Nanobody changes at the surface of a TehB-like protein

The target is a tellurite resistance methyltransferase TehB-like domain-containing protein from Gammaproteobacteria, possibly a single domain of it.

Target sequence: MAEHVESPPAPAQLLEQFLPQLLATVELGEFVDLACGAGQNGLLLAQHGARVCFADRNEEALQRCQTAIERLPTAQQVGIRERVRYWPVDLEVEGENPLAGQSFAAVLVFRYLHRPLIPFLKQTIKPGGLLVYETFTVANRQFGRPNNERFLLQPGELGSWFADWQILHSEELLEQQPVPRAVAQLVARKPG

Starting nanobody, numbered sequentially along the chain: QVQLVESGGALVQPGGSLRLSCAASGFTSEIAYARWYRQAPGKEREWVAGMSLIIGITSYEDSVKGRFTISRDDARNTVYLQMNSLKPEDTAVYYCNVINLRQYWGQGTQVTVSS

Predicted starting complex, target first:
């Protein structure tokens, strides 16, 4: 009985666009893929030599990250296993900083929004470190889910939270391909 | 031992073309990313172009986009930078950098664009 190899979803195009800047930051420290899901975004960076923490409260998602690594060419697996860790963590614990004690060179946040986390996100990134953030805006309601305002950015909101950082990229856009969606994108560097 | 050897730098007139090569040897694992940097006199080293060998995507600094092309010859383990429509502002020492499990740098090759 042969099991079909399951590939992870493609990494986000925003990461591919800013790969040069991300790879320039690798020696500053560990990256984290927050609410990582299948881990495709963090895996991209791990394949390129970054140390990556996969963070998600769903342990099945973290198992999928591990499985995706096990299906890579053997030459990649050993190096990557030594550079990755898995962090089961609830980022929405009330009254606590879920990122306390952590310090990251880069933080990746995709398809995830929890507004109380934002101040802790700013604290956990090292000076000179990067934030790459992309998630849905209220304009996404025209395309379906998510449609709850708790999970949707207001116009200009994402950029406003990081206005005191060096902005490398800040856009709000409608994409038709491969699937229609409305998102805000931010790539920002924490001042030194 | 790991070695990166750049070649192809030359003096060329504006509007001309050059092809830089970066020959990589001594690696025990696959190269994940290759990139070119350049440094003009009195300026900081700046990124020019990059290529992921994992996902096959290329990226370029805005001022060279459409004029420069990064590519690879898999058989020779060599990375190229094809530079067309050269301008005096492209004058610099060009450095190859590769990432496998860590970063490696070449010694650089001089490109001079002048009448």
């Amino acid at each position: 009985m042969a099991e079909h190899v399951e590939s992870p979803p493609a990494p986000a195009q925003l990461l591919e666009q800013f790969l040069p800047q991300l790879l320039a930051t690798v020696e500053l420290g560990e990256f984290v893929d927050l609410a990582c899901g299948a881990g495709q975004n963090g895996l991209l960076l791990a394949q390129h030599g970054a140390r990556v923490c996969f963070a998600d409260r769903n342990e099945e998602a973290l198992q999928r990250c591990q499985t995706a690594i096990e299906r890579l060419p053997t030459a990649q697996q050993v190096g990557i296993r030594e550079r990755v860790r898995y962090w089961p963590v609830d980022l929405e614990v009330e009254g606590e900083n879920p990122l306390a004690g952590q310090s990251f060179a880069a933080v990746l946040v995709f398809r995830y929004l929890h507004r109380p986390l934002i101040p802790f996100l700013k604290q956990t990134i090292k000076p000179g470190g990067l934030l790459v953030y992309e998630t849905f805006t209220v304009a996404n309601r025209q395309f379906g889910r998510p449609n709850n305002e708790r999970f949707l950015l207001q116009p200009g909101e994402l950029g406003s939270w990081f206005a005191d950082w060096q902005i490398l990229h800040s856009e709000e856009l409608l994409e038709q391909q491969p699937v229609p969606r409305a998102v805000a994108q931010l790539v920002a560097r924490k001042p030194g | 031992q790991v070695q990166l050897v750049e070649s192809g730098g030359a003096l060329v007139q504006p509007g001309g073309s050059l092809r830089l090569s970066c020959a990589a040897s001594g690696f025990t694992s696959e190269i994940a990313y290759a990139r070119w940097y350049r440094q003009a006199p009195g300026k900081e080293r700046e990124w020019v172009a990059g290529m992921s060998l994992i996902i096959g995507i290329t990226s370029y600094e805005d001022s060279v986009k459409g004029r420069f092309t990064i590519s690879r010859d898999d058989a020779r383990n060599t990375v190229y930078l094809q530079m067309n429509s050269l301008k005096p502002e492209d004058t610099a020492v060009y450095y190859c950098n590769v990432i496998n499990l860590r970063q490696y740098w070449g010694q650089g090759t001089q490109v001079t664009v002048s009448s």

All structures and effects described here come from computation, not from experiment.

Q: The binder's A32, in CDR1, grazes target Q47 and H48. In CDR2, S52 hydrogen-bonds to that histidine and I54 rests against both residues. What is the predicted effect of A32T, S52N and I54L together?

A: Unfavourable: modelled binding suffers, and the starting design remains the parent. The candidate has no reliable placement on the target. Larger side chains at 32 and 52 may crowd target H48, but the three changes cannot be separated.

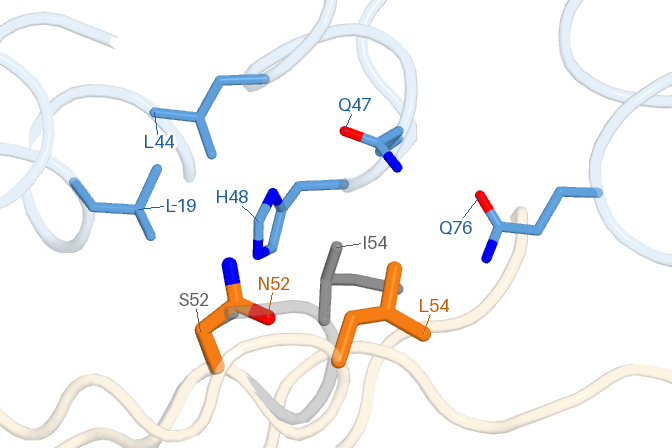
S52N and I54L overlaid on the parent's pose near target Q47 and H48, with old side chains gray, new ones orange and target residues blue. Only one of the repeated predictions is pictured each time, with dashes for its possible hydrogen bonds; the text counts only contacts that most of the models share.

Q: The binder's S59, in CDR2, lightly touches target P20. Is S59D expected to make it a weaker binder?

A: Yes, weaker, so the change is dropped. No dependable pose emerges. The added negative charge may sit poorly near the nonpolar proline and the target's acidic E16.

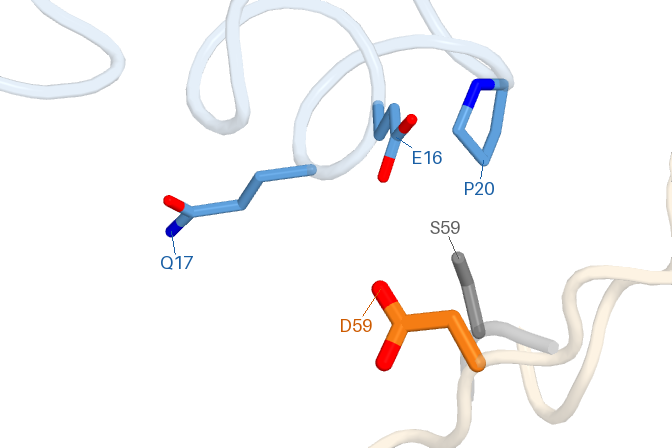
S59D beside target E16, Q17 and P20.

Q: The binder's I54 lies against target Q47 and H48. In CDR3, I99 packs against target L23, and L101 brushes G79 and R83. Claim: a candidate with I54L, I99L and L101G is a better predicted binder than the parent. Agree or disagree?

A: Agree, it is modelled to bind better and becomes the parent. Both new leucines keep their predecessors' partners, G101 lightly meets target G49 and R83, and binder Q103 gains contact with target E27. Glycine may let CDR3 settle closer, though no single change can take the credit.

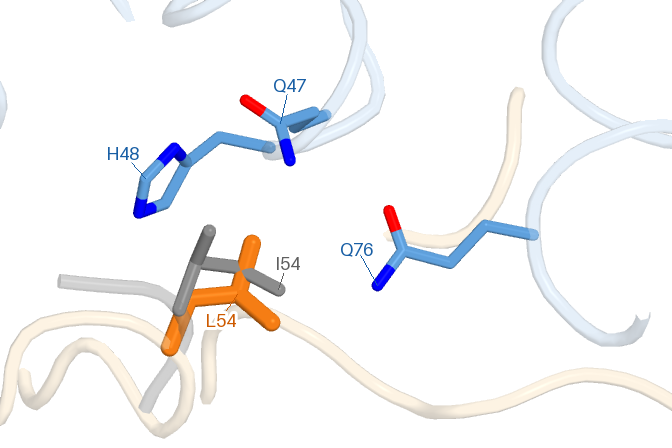
I54L beside target Q47, H48 and Q76.

Q: The binder's L99 makes a hydrophobic contact with target L23. Does L99Y show enhanced predicted affinity over the parent?

A: No, it is greatly diminished, and leucine stays. The candidate cannot be placed with confidence. A site that accepts isoleucine or leucine probably lacks room for a long, rigid aromatic side chain.

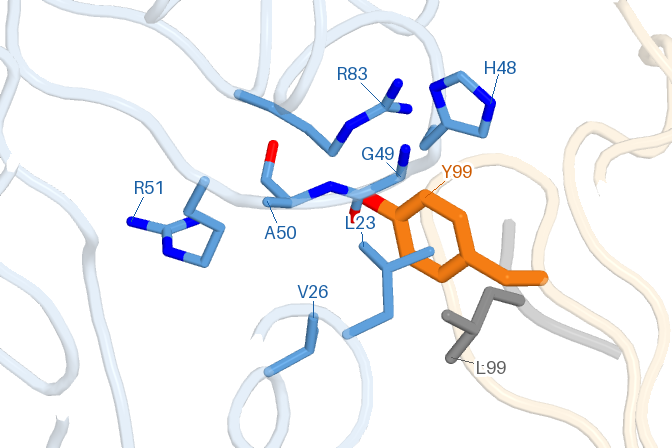
L99Y overlaid on the parent's pose near target L23, V26 and H48.

Q: The binder's S52 hydrogen-bonds to target H48, and its I55 leans on target E16. Does a candidate with S52G and I55G outperform the parent in modelled binding?

A: No, it underperforms badly and is discarded. Its position on the target is uncertain. The glycines remove a hydroxyl and a nonpolar packing surface, and may also loosen CDR2. Any of these could contribute.

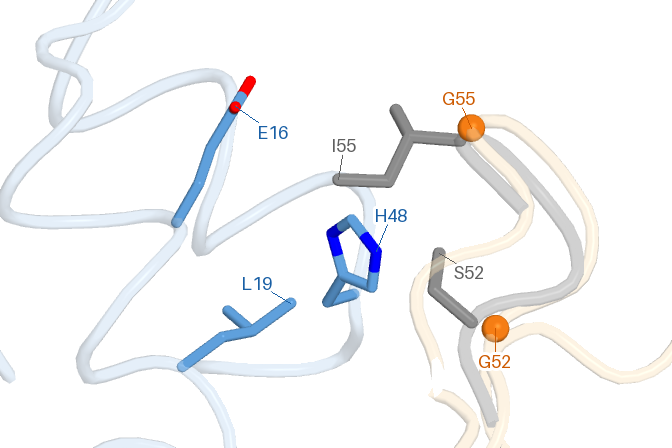
S52G and I55G overlaid on the parent's pose near target E16, L19 and H48.

Q: The binder's A32 sits against target H48, L54 against Q47 and H48, and Q103 hydrogen-bonds to target E27. How do A32I, L54Y and Q103N together affect predicted binding?

A: Very unfavourably, so the parent stands. No trustworthy complex results. Two bulkier residues may overfill the space around target H48, while the shorter asparagine may fall short of E27.

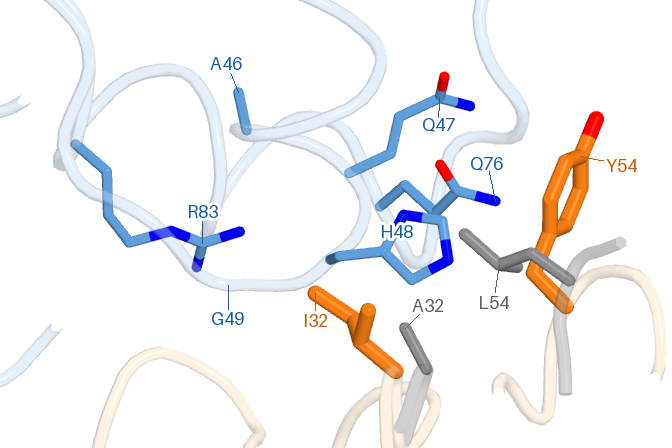
A32I and L54Y overlaid on the parent's pose near target Q47, H48 and G49.

Q: The binder's Y33, in CDR1, packs against target L23 and H48. Does Y33M weaken modelled binding?

A: Yes, by a wide margin, and tyrosine is kept. The model finds no convincing pose. Methionine is hydrophobic but narrow and flexible, so the tyrosine's broad ring is probably what suits this patch.

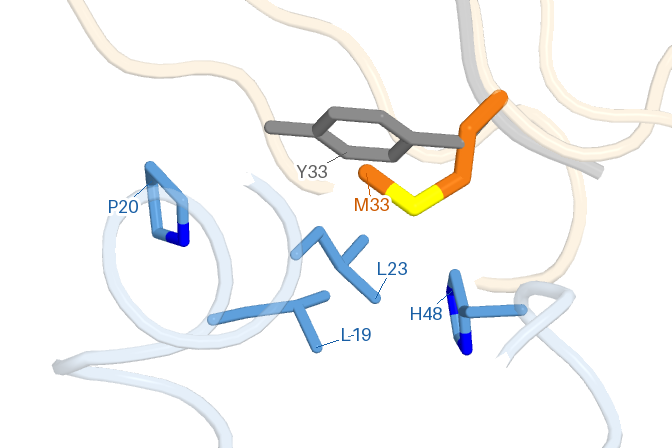
Y33M overlaid on the parent's pose near target L19, P20, L23 and H48.

Q: The binder's A32 presses its methyl group against target H48. Claim: A32G is a better predicted binder than the parent. Agree or disagree?

A: Agree, it is computed to bind better and is the new parent. G32 only skims target Q47 and H48, while binder N100 gains a hydrogen bond to target R83. Losing the methyl may relieve crowding or free the backbone, letting the neighbouring CDR3 fit more closely.

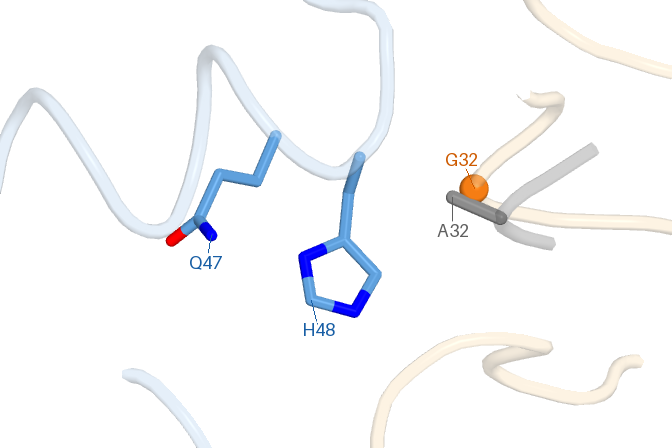
A32G beside target Q47 and H48.

Q: The binder's S52 hydrogen-bonds to target H48, L54 covers Q47 and H48, and S59 rests on target P20. Do S52Q, L54D and S59I together enhance predicted affinity?

A: No, it falls sharply, and none is carried forward. The binding arrangement is left unresolved. Glutamine may be too long for the serine's bond, and aspartate puts a charge where a nonpolar side chain lay. The share due to S59I is unknown.

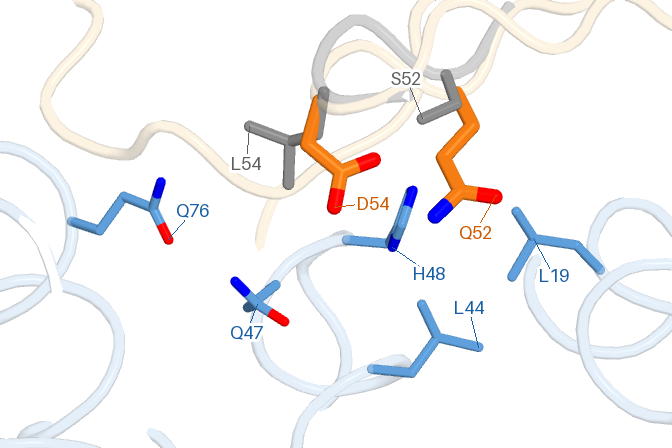
S52Q and L54D overlaid on the parent's pose near target L19, Q47 and H48.

Q: The binder's L54 lies against target Q47 and H48, and R102, in CDR3, just reaches target V26 and E27. Does a candidate with L54I and R102T outperform the parent in predicted binding?

A: Yes, it outperforms and takes over as parent. The restored I54 has the same partners as leucine, and T102 grazes target V26 and G49. These contacts do not explain the gain, which could come from either change.

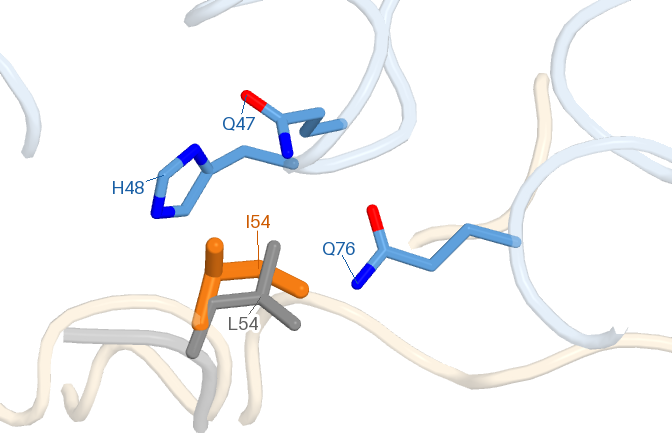
L54I beside target Q47, H48 and Q76.

Q: The binder's S52 both packs against and hydrogen-bonds to target H48. What is the computed effect of S52P on binding?

A: Strongly unfavourable, so serine stays. No credible pose is found. Proline has no hydroxyl to offer the histidine, and its ring may distort CDR2.

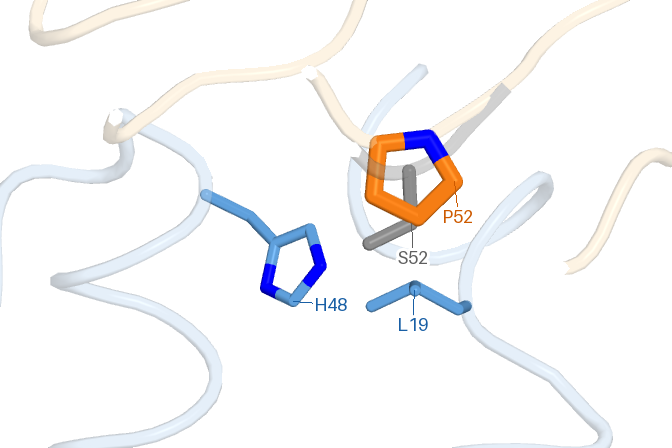
S52P overlaid on the parent's pose near target L19 and H48.

Q: The binder's R35, in CDR1, brushes target L23 and A24, I54 packs against Q47 and H48, and S59 skims P20. Are R35N, I54R and S59N together expected to weaken binding?

A: Yes, severely, and the parent is unchanged. The candidate has no well-defined placement. A long, charged arginine may be a poor substitute for compact isoleucine at 54, but the other changes could matter too.

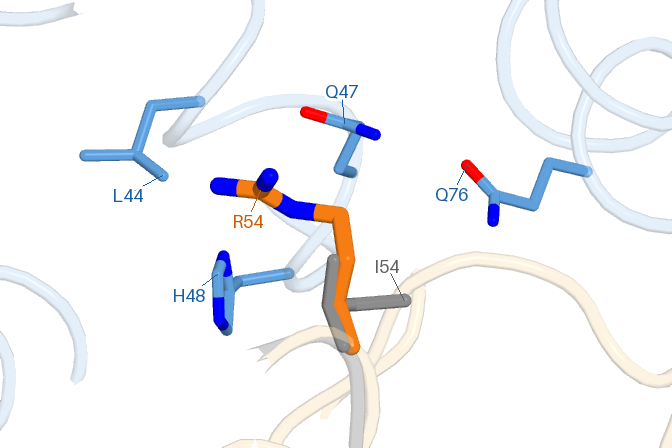
I54R overlaid on the parent's pose near target L44, Q47, H48 and Q76.

Q: The binder's E30, in CDR1, forms a backbone-to-backbone hydrogen bond with target A75 and packs against A75 and Q76. Its G32 lightly touches target Q47 and H48. Claim: E30P with G32P improves predicted binding. Agree or disagree?

A: Disagree; it is modelled to bind far worse and is set aside. P32 packs against target H48 and the binder's framework W47 meets target P20, but P30 keeps only a faint touch on A75, without the hydrogen bond. Proline lacks a backbone NH, and two of them may stiffen CDR1 into an unsuitable shape.

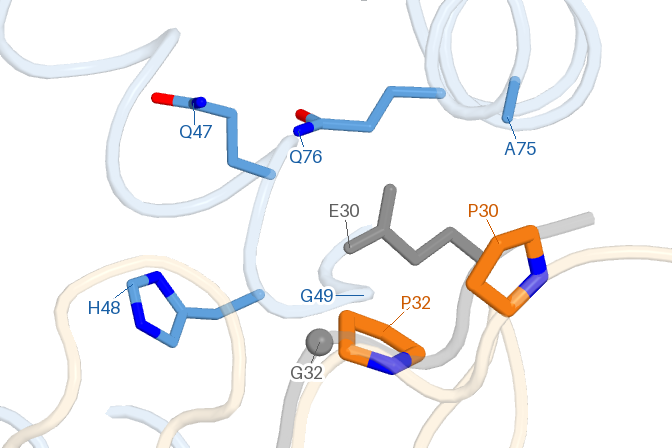
E30P and G32P near target Q47, H48, A75 and Q76.

Q: The binder's G32 skims target Q47 and H48, and its R35 brushes target L23 and A24. Does G32Y with R35M show enhanced predicted affinity?

A: No, it is much diminished, and neither change is kept. Y32 packs against target H48 and G49, binder M35, Y33 and W47 all meet target P20, and Y33 also reaches L19. However, binder E30 loses its hydrogen bond and packing at target A75 and Q76. The new ring may push that end of CDR1 away, although R35M could share the blame. New contacts need not make up for those they displace.

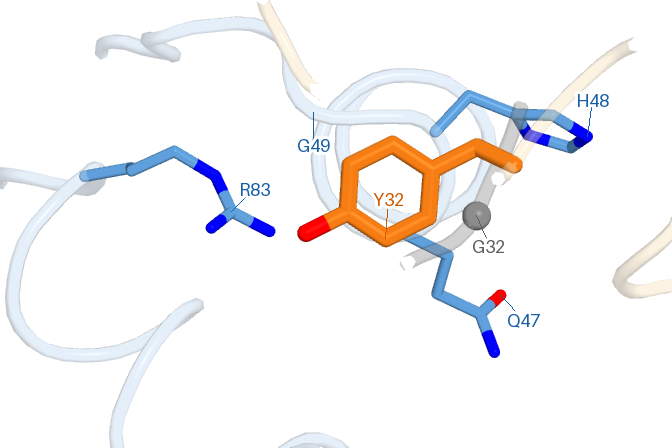
G32Y near target Q47, H48, G49 and R83.

Q: The binder's L99 nestles against target L23 and V26. Does L99W outperform the parent in modelled binding?

A: No, it underperforms heavily, and leucine is retained. The complex cannot be modelled reliably. As with tyrosine, the aromatic side chain is probably too large for this site.

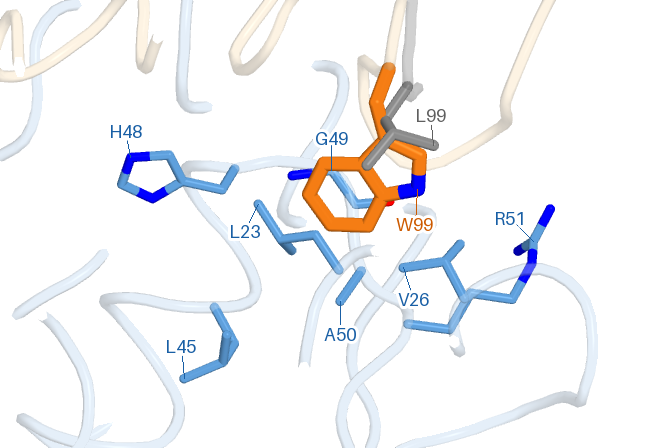
L99W overlaid on the parent's pose near target L23, V26 and H48.

The best design overall carries A32G, I99L, L101G and R102T. It is predicted to bind far better than the starting nanobody, with a confidently modelled interface.

Final sequence: QVQLVESGGALVQPGGSLRLSCAASGFTSEIGYARWYRQAPGKEREWVAGMSLIIGITSYEDSVKGRFTISRDDARNTVYLQMNSLKPEDTAVYYCNVLNGTQYWGQGTQVTVSS

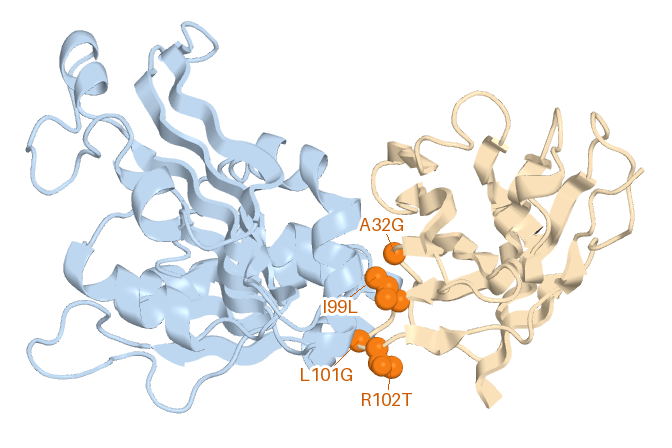
The whole final complex, with the target pale blue, the binder pale orange and side chains that differ from the start as orange spheres.

Q: What does this target want from a binder?

A: The predictions favour a close fit around the target's helical residues L23 and H48. The binder's aromatic Y33 spans the two, its small S52 hydrogen-bonds to H48, and its L99 packs against L23 and V26. A medium-sized aliphatic residue suits binder position 54, against target Q47 and H48, while binder I55 and I57 lean on target E16. Glycine is preferred to alanine at binder position 32.

Hydrogen bonds complete the modelled interface. The binder's E30 backbone pairs with target A75, N100 with R83, and Q103 with E27, and the G101 backbone bonds to G49 and R51 in a target loop.

The predictions argue against aromatics at binder position 99, methionine at 33, proline at 52 and aspartate at 59. Larger residues at 32, charged or aromatic ones at 54, and proline at 30 also look unpromising, though they were tried only alongside other changes.